The target is 4a-hydroxytetrahydrobiopterin dehydratase.

Target sequence: MTISAIWRFTGSANTASHSQKVVMILNEQQRKQLLQPLINKGWKMVEGRDAIRKNLQFKNFSEAFGFMTQVAMCAEKMNHHPEWFNVYNKIEVTLSSHDVNGLSERDVELASYIEKLSN

Starting binder sequence: SEEERRRKLAELGEELEETGILTPEEKEAYEKAVEAVMESGPEDIDLDDEIIALLYAVKAQNHLVNQYGIPEETAEKVYNAIVEALLQ

Predicted starting complex, target first:
Amino acid sequence: MTISAIWRFTGSANTASHSQKVVMILNEQQRKQLLQPLINKGWKMVEGRDAIRKNLQFKNFSEAFGFMTQVAMCAEKMNHHPEWFNVYNKIEVTLSSHDVNGLSERDVELASYIEKLSN
Amino acid sequence: SEEERRRKLAELGEELEETGILTPEEKEAYEKAVEAVMESGPEDIDLDDEIIALLYAVKAQNHLVNQYGIPEETAEKVYNAIVEALLQ
Repeated sequence: MTISAIWRFTGSANTASHSQKVVMILNEQQRKQLLQPLINKGWKMVEGRDAIRKNLQFKNFSEAFGFMTQVAMCAEKMNHHPEWFNVYNKIEVTLSSHDVNGLSERDVELASYIEKLSN
Repeated sequence: SEEERRRKLAELGEELEETGILTPEEKEAYEKAVEAVMESGPEDIDLDDEIIALLYAVKAQNHLVNQYGIPEETAEKVYNAIVEALLQ
């Protein structure tokens, strides 16, 4: 068996980790159990869009940028990235899943990590 | 821990079949869904156990519906059972 054959099998095995393709919009029960706690912590629904947003403020730019760097590394691991805007020590983070045109469990996961980092 | 979660979810699968919530075929789908969810989970993110349990439950529910065509009502029962099992 050649190295080429090994790579083809490994490539097939990598595509078998396809759980990311089963992402769905959160249903009503999931929103009550997963989104409501985030809303209680200051996340808000975006007007006219199935997305959540939070405004964060840090001591200075270095603290804000360090926070963004940590979130970016997590986002890359999840293959799920925020929409965000930063001016000096202020960050506006918006989360939504474009694949499903709305909120999914990936948004909740990333928002929960953001809460852990900022609290 | 991850090992404890795997054990609890395996035991839950046996219980769900024994109580009639899952048919034997649906239990096989459940086992595959759990395996896929546990492999893709970002456990190296230090999230609270409650949040992890809810996320696993959502992912398993979605996997059962989308990959195996499990009826939504049955998948919802699995969701609730996973949350309960992992938060014990």

All structures and binding outcomes here are predicted from models of the complex, not measured.

## Mutant 1: V58K

Q: In the starting binder, our first reference, V58 on helix 3 rests against target Q30 and E105. Is V58K enhancing, neutral or detrimental for affinity?

A: Detrimental, by prediction, so the reference stays. No reliable bound pose emerges. A long, charged lysine probably fits poorly in valine's place.

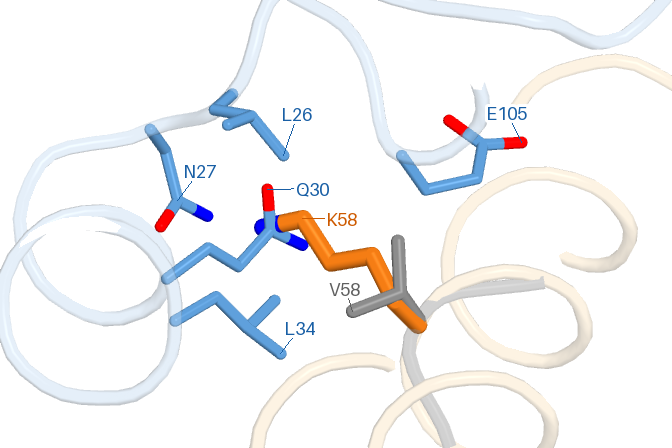
V58K laid onto the reference pose, with the old side chain gray, the new one orange, and target residues including Q30, L34 and E105 blue. Each close-up shows one of several predicted models, with close polar atoms joined by dashes; the text follows the consensus of the predictions, so the two can differ.

## Mutant 2: P42L

Q: Binder loop residue P42 touches target E109. Does P42L leave affinity intact?

A: No, predicted affinity rises greatly, and this mutant becomes the reference. L42 touches the same glutamate. Leucine may cover its methylene groups better, or losing proline may relax the loop.

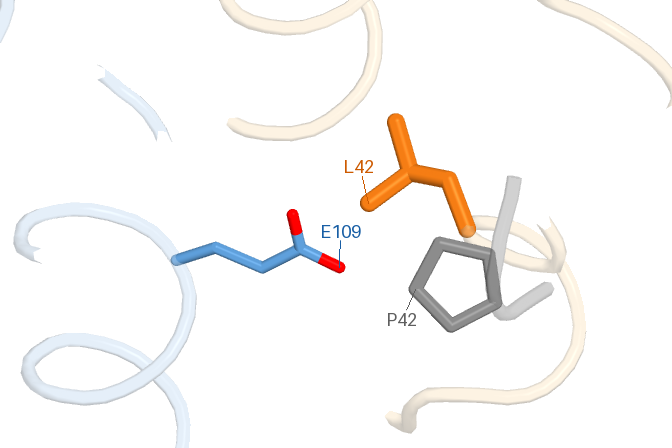
P42L beside target E109.

## Mutant 3: I45L

Q: In the same loop, I45 contacts target C74, M78, E109 and Y113. If we swap in I45L, does the binder hold on any differently?

A: Yes, it is predicted to hold on better, and I45L joins the reference. L45 keeps all these partners but M78, and two polar links vanish elsewhere, so contacts do not explain the gain. Perhaps the loop settles more easily without isoleucine's branch beside the backbone.

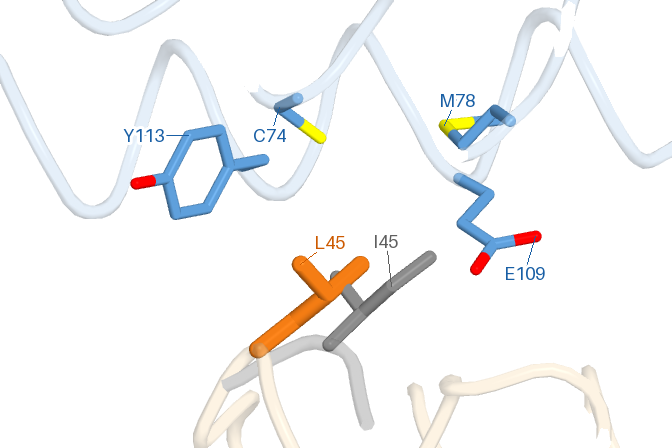
I45L among target C74, M78, E109 and Y113.

## Mutant 4: L47H and Q61S

Q: Binder loop residue L47 lies against target S112, while Q61 on helix 3 hydrogen-bonds to target Q30. How would you classify L47H with Q61S: enhancing, neutral or detrimental?

A: Strongly detrimental in the model, and neither is kept. H47 touches target E109 and hydrogen-bonds to S112, but S61 has no lasting partner, and binder D46 loses its salt bridge to target K116. Either mutation could be responsible.

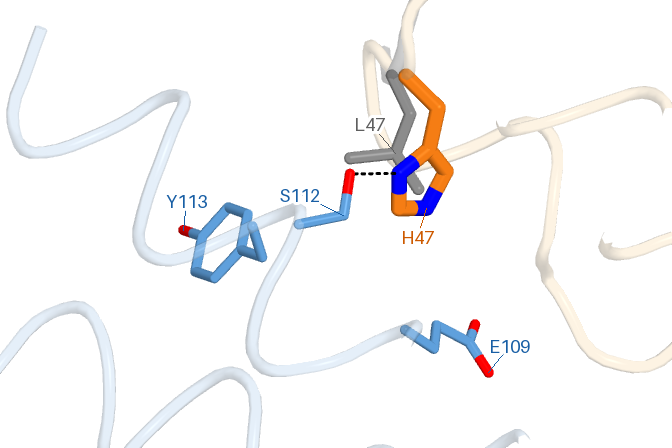
L47H near target E109, S112 and Y113.

## Mutant 5: Q61L and N66L

Q: Binder Q61 hydrogen-bonds to target Q30. Further along helix 3, N66 touches target K21, V22 and M24 and hydrogen-bonds to the K21 backbone. Do Q61L and N66L leave affinity intact?

A: No, predicted affinity increases, and both enter the reference. L61 only grazes target M24 and Q30, while L66 lies along the target loop from K21 to M24. Nonpolar contact may outweigh the lost hydrogen bonds, though neither mutation can be credited alone.

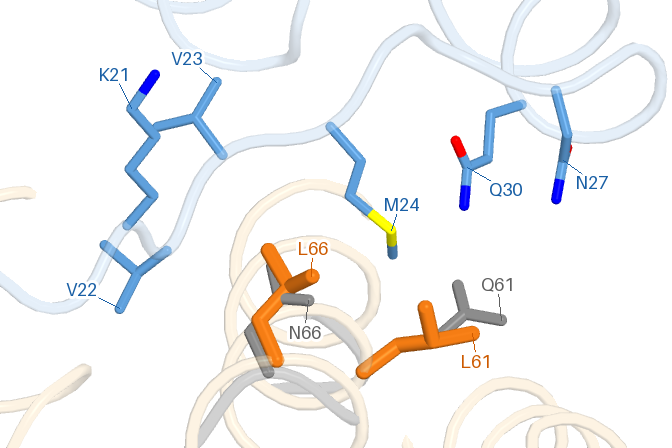
Q61L and N66L with target K21 to M24, N27 and Q30.

## Mutant 6: L55D

Q: L55, on binder helix 3, nestles among target L34, E105, V108 and E109. With L55D, does the binder hold on any differently?

A: Yes, its predicted hold is far weaker, so L55 stays. The model finds no convincing complex. Aspartate likely sacrifices hydrophobic packing while bringing a negative charge near two glutamates.

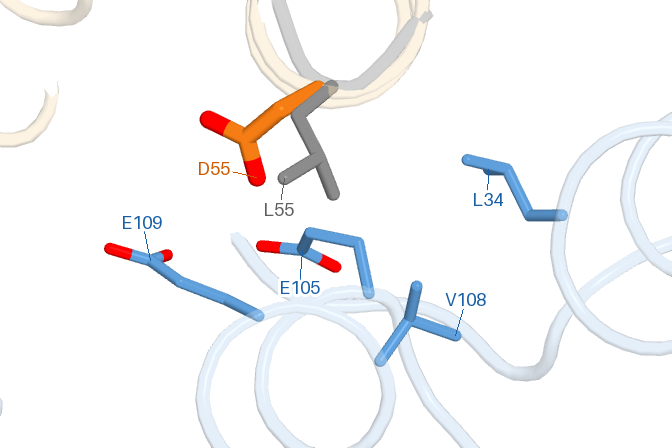
L55D laid onto the reference pose, among target L34, E105, V108 and E109.

## Mutant 7: L42K

Q: Binder L42 leans on target E109. Is L42K enhancing, neutral or detrimental?

A: Strongly detrimental to predicted affinity, and the reference stands. Despite their opposite charges, K42 forms no stable contact with E109, and binder L55 loses target L34. This position seems to favor nonpolar packing over charge pairing.

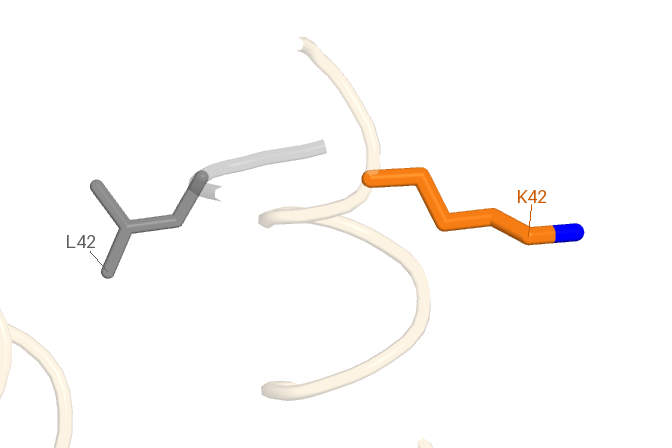
L42K, with the reference binder laid onto the new pose.

## Mutant 8: L47Y

Q: Binder L47 sits against target S112. Does L47Y leave affinity intact?

A: No, computed affinity drops sharply, so L47 remains. Y47 reaches target E109, S112 and Y113 and hydrogen-bonds to the E109 backbone. However, binder L45 loses target E109, and binder L55 loses target L34 and V108. The bulky ring may gain its contacts by dislodging its neighbors.

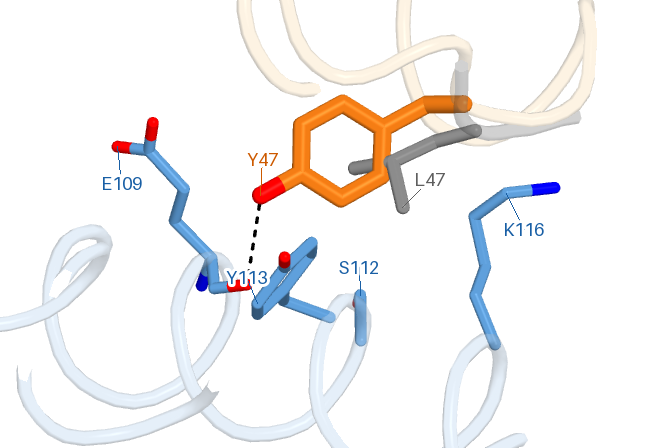
L47Y beside target E109, S112, Y113 and K116.

## Mutant 9: L45G

Q: Binder L45 contacts target C74, E109 and Y113. If we swap in L45G, does the hold change?

A: Not really; the prediction is about the same, and the reference keeps L45. G45 only brushes Y113, but binder L47 now reaches that tyrosine and binder D48 forms a salt bridge with target K116. These gains may compensate. Like leucine, glycine also lacks isoleucine's branch near the backbone.

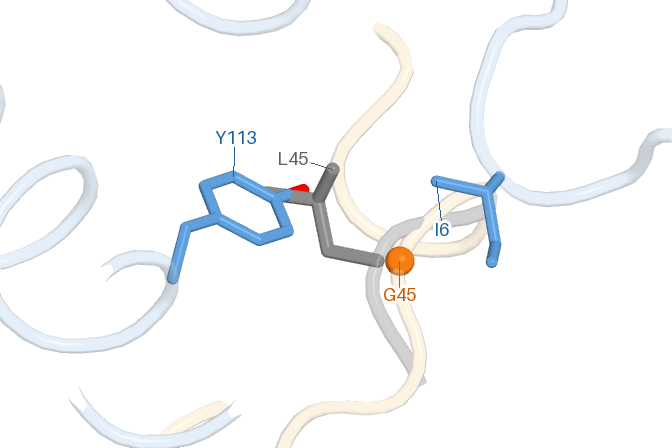
L45G near target I6 and Y113, with the reference binder laid onto the new pose.

## Mutant 10: D46G and L66Q

Q: Binder loop residue D46 touches target K116 and hydrogen-bonds to it through its own backbone, while binder L66 covers target K21 to M24. Is D46G with L66Q enhancing, neutral or detrimental?

A: Enhancing, by prediction, and this mutant becomes the reference. G46 keeps the backbone bond, which needs no side chain, and binder L47 gains contact with K116. Q66 touches target M24 and hydrogen-bonds to the V23 backbone. A more flexible loop or the new bond could be helping, but their effects cannot be separated.

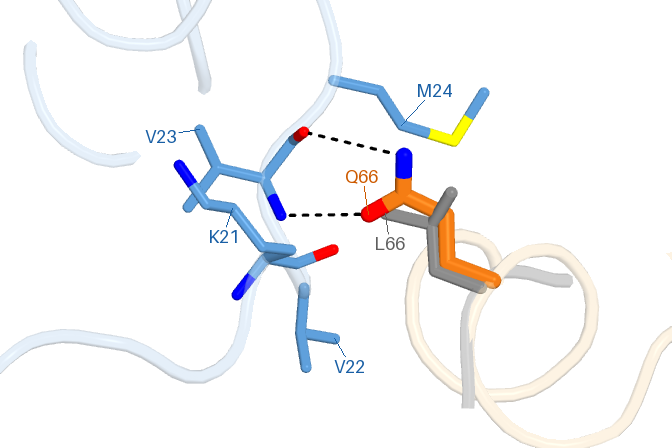
L66Q alongside target K21, V22, V23 and M24.

## Mutant 11: N62M

Q: N62, on binder helix 3, meets target V22 and M24. Does N62M leave affinity intact?

A: No, predicted affinity falls steeply, and N62 is retained. The mutant cannot be placed reliably. Although both partners are hydrophobic, methionine may be too long for the space.

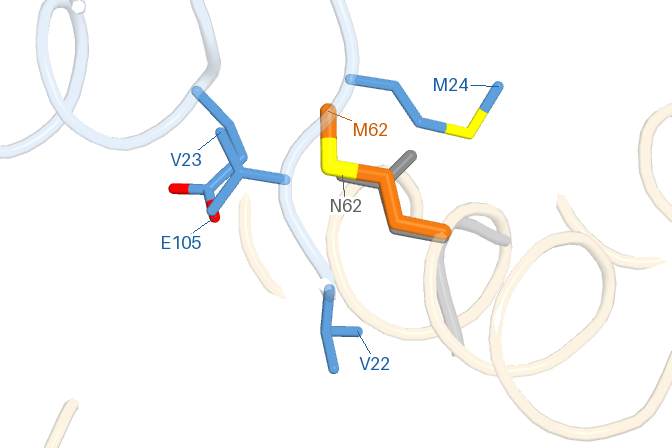
N62M laid onto the reference pose, near target V22, V23, M24 and E105.

## Mutant 12: K59N

Q: K59, on binder helix 3, lies against target E105 and forms salt bridges with it and E109. With K59N, does the binder hold on any differently?

A: Yes, it is expected to lose much of its hold, so K59 stays. No dependable pose is found. Short, neutral asparagine presumably cannot replace a charge that spans both glutamates.

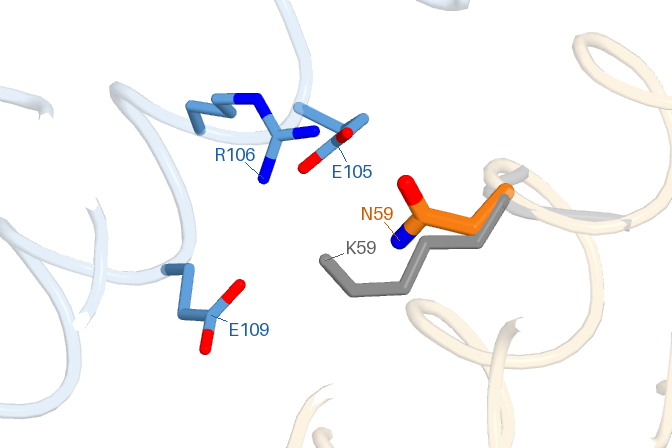
K59N laid onto the reference pose, facing target E105, R106 and E109.

## Mutant 13: K59A and Q66N

Q: Binder K59 pairs with target E105 and E109, while binder Q66 touches target M24 and bonds to the V23 backbone. How would you classify K59A with Q66N: enhancing, neutral or detrimental?

A: Strongly detrimental in the model, leaving the reference unchanged. The bound arrangement is uncertain. Alanine cannot form salt bridges, and the shorter amide might miss V23, but this pair cannot apportion the loss.

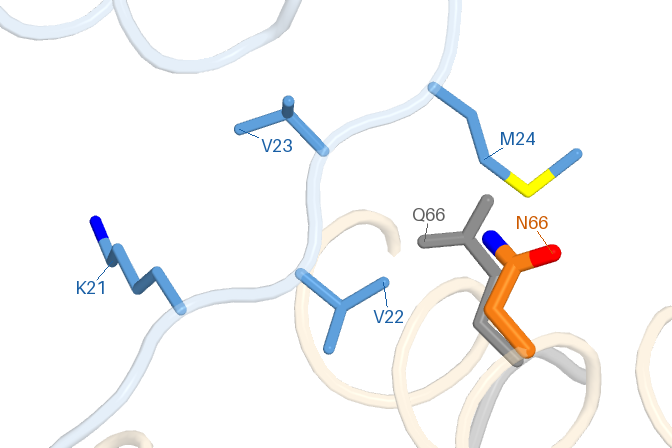
Q66N near target K21, V22, V23 and M24.

## Mutant 14: L47S

Q: Binder L47 now rests on target S112 and K116. Does L47S leave affinity intact?

A: No, modelled affinity drops greatly, and the mutation is discarded. S47 scarcely reaches S112. Despite new contacts elsewhere, binder L45 loses target C74 and binder L55 loses target E105. Taken with the tyrosine and histidine mutants, this suggests that both leucine's size and its nonpolar character matter.

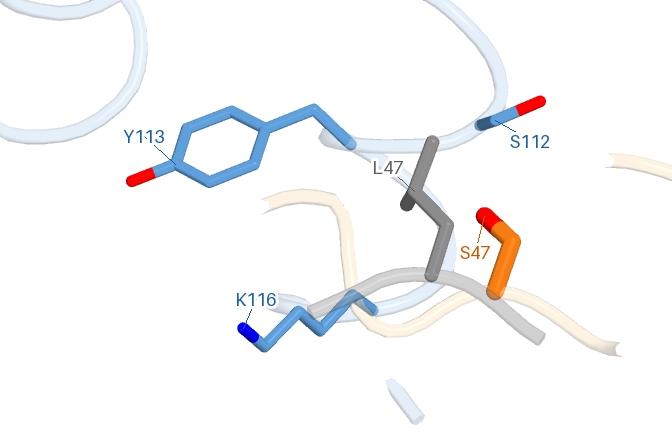
L47S beside target S112, Y113 and K116.

## Mutant 15: L55N

Q: Binder L55 fits among target L34, E105, V108 and E109. If we swap in L55N, does the hold change?

A: Yes, the predicted hold weakens greatly, and the reference keeps leucine. No trustworthy pose results. Since asparagine is neutral, lost hydrophobic packing explains both L55 mutants better than charge repulsion alone.

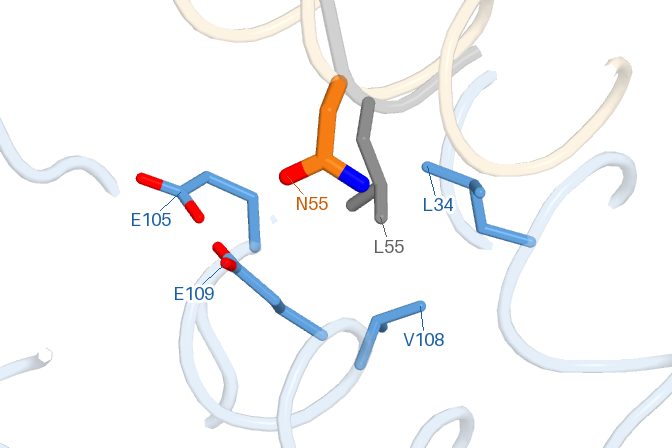
L55N laid onto the reference pose, among target L34, E105, V108 and E109.

## Mutant 16: I51N

Q: I51, on binder helix 3, only skims target S112. Is I51N enhancing, neutral or detrimental?

A: Strongly detrimental to computed affinity, so I51 remains. The model settles on no clear complex, which so light a contact does not explain. Isoleucine may instead support the binder's own fold.

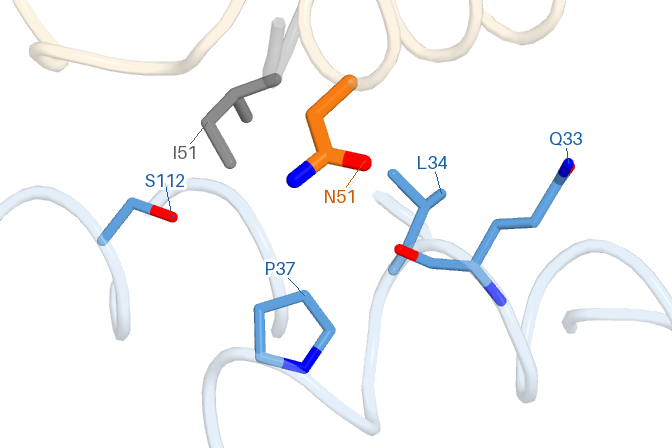
I51N near target Q33, L34, P37 and S112.

## Mutant 17: I51S and K59A

Q: Binder I51 grazes target S112, and binder K59 bridges target E105 and E109. Do I51S and K59A leave affinity intact?

A: No, predicted affinity is far lower, and neither is carried forward. There is no reliable pose to inspect. Losing nonpolar bulk at 51, the charge at 59, or both could be the cause.

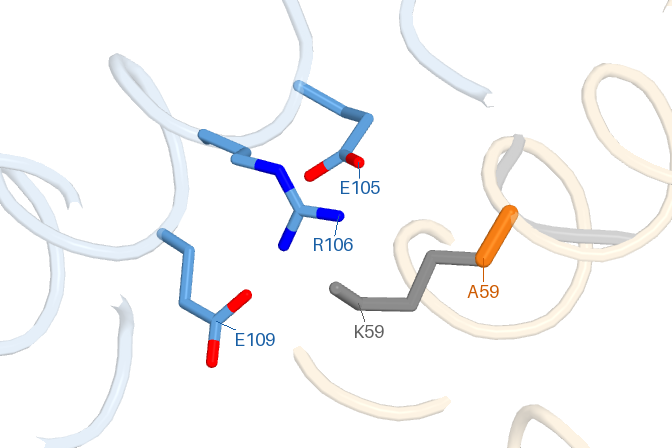
K59A in the double mutant, laid onto the reference pose near target E105, R106 and E109.

## Mutant 18: K59A

Q: The reference still pairs its K59 with target E105 and E109. With K59A alone, does the binder hold on any differently?

A: Yes, its predicted hold is far weaker, and the reference stands. The pose is again unresolved, probably for want of the salt bridges. K59A alone could thus account for both double mutants containing it, leaving the effects of Q66N and I51S unknown.

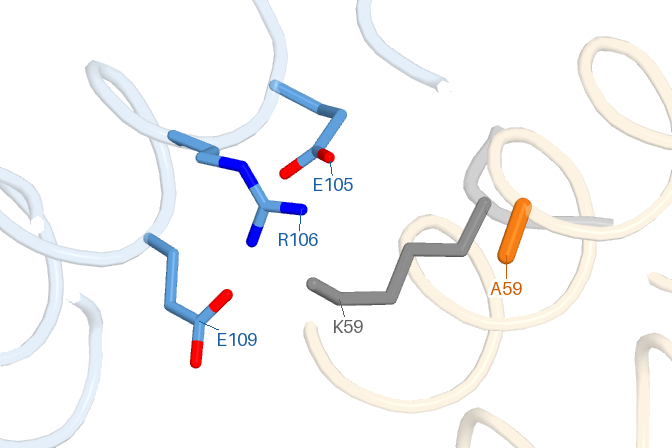
K59A laid onto the reference pose, facing target E105, R106 and E109.

## What this target wants

The best design is mutant 10, predicted to bind far better than the start. Relative to that sequence, it carries P42L, I45L, D46G, Q61L and N66Q.

Final binder sequence: SEEERRRKLAELGEELEETGILTPEEKEAYEKAVEAVMESGLEDLGLDDEIIALLYAVKALNHLVQQYGIPEETAEKVYNAIVEALLQ

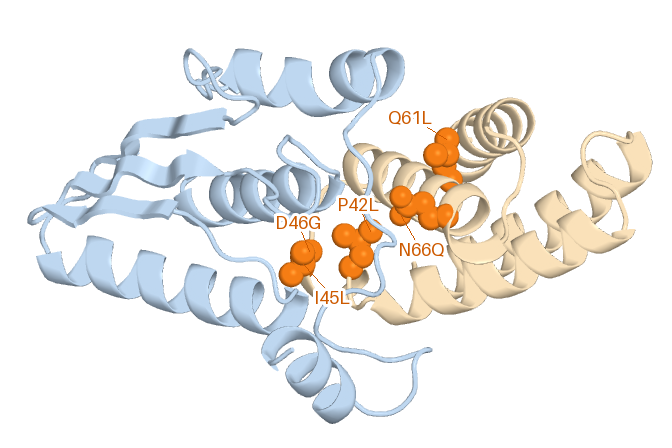
The final complex, with the target pale blue, the binder pale orange and the side chains that differ from the start as orange spheres.

On binder helix 3, the predictions favor leucine at 55, against target L34 and V108, and lysine at 59, bridging target E105 and E109. They also favor nonpolar I51 and compact V58 and N62. Leucine at 61 and glutamine at 66 belong to the best combination, although each arrives with a second mutation. Binder L54, H63, V65, Y79 and N80 add contacts whose importance is untested.

In the binder loop, the predictions favor leucines at 42 and 47, lying against target E109, S112 and K116. Position 45 accepts leucine or glycine, and position 46 bonds through its backbone, so glycine suffices.

The models argue against polar replacements at 47, 51 and 55, lysine at 42 or 58, and removal of the charge at 59. Larger side chains, such as tyrosine at 47 or methionine at 62, also fare poorly, so extra bulk is best judged by whether the surrounding packing survives it.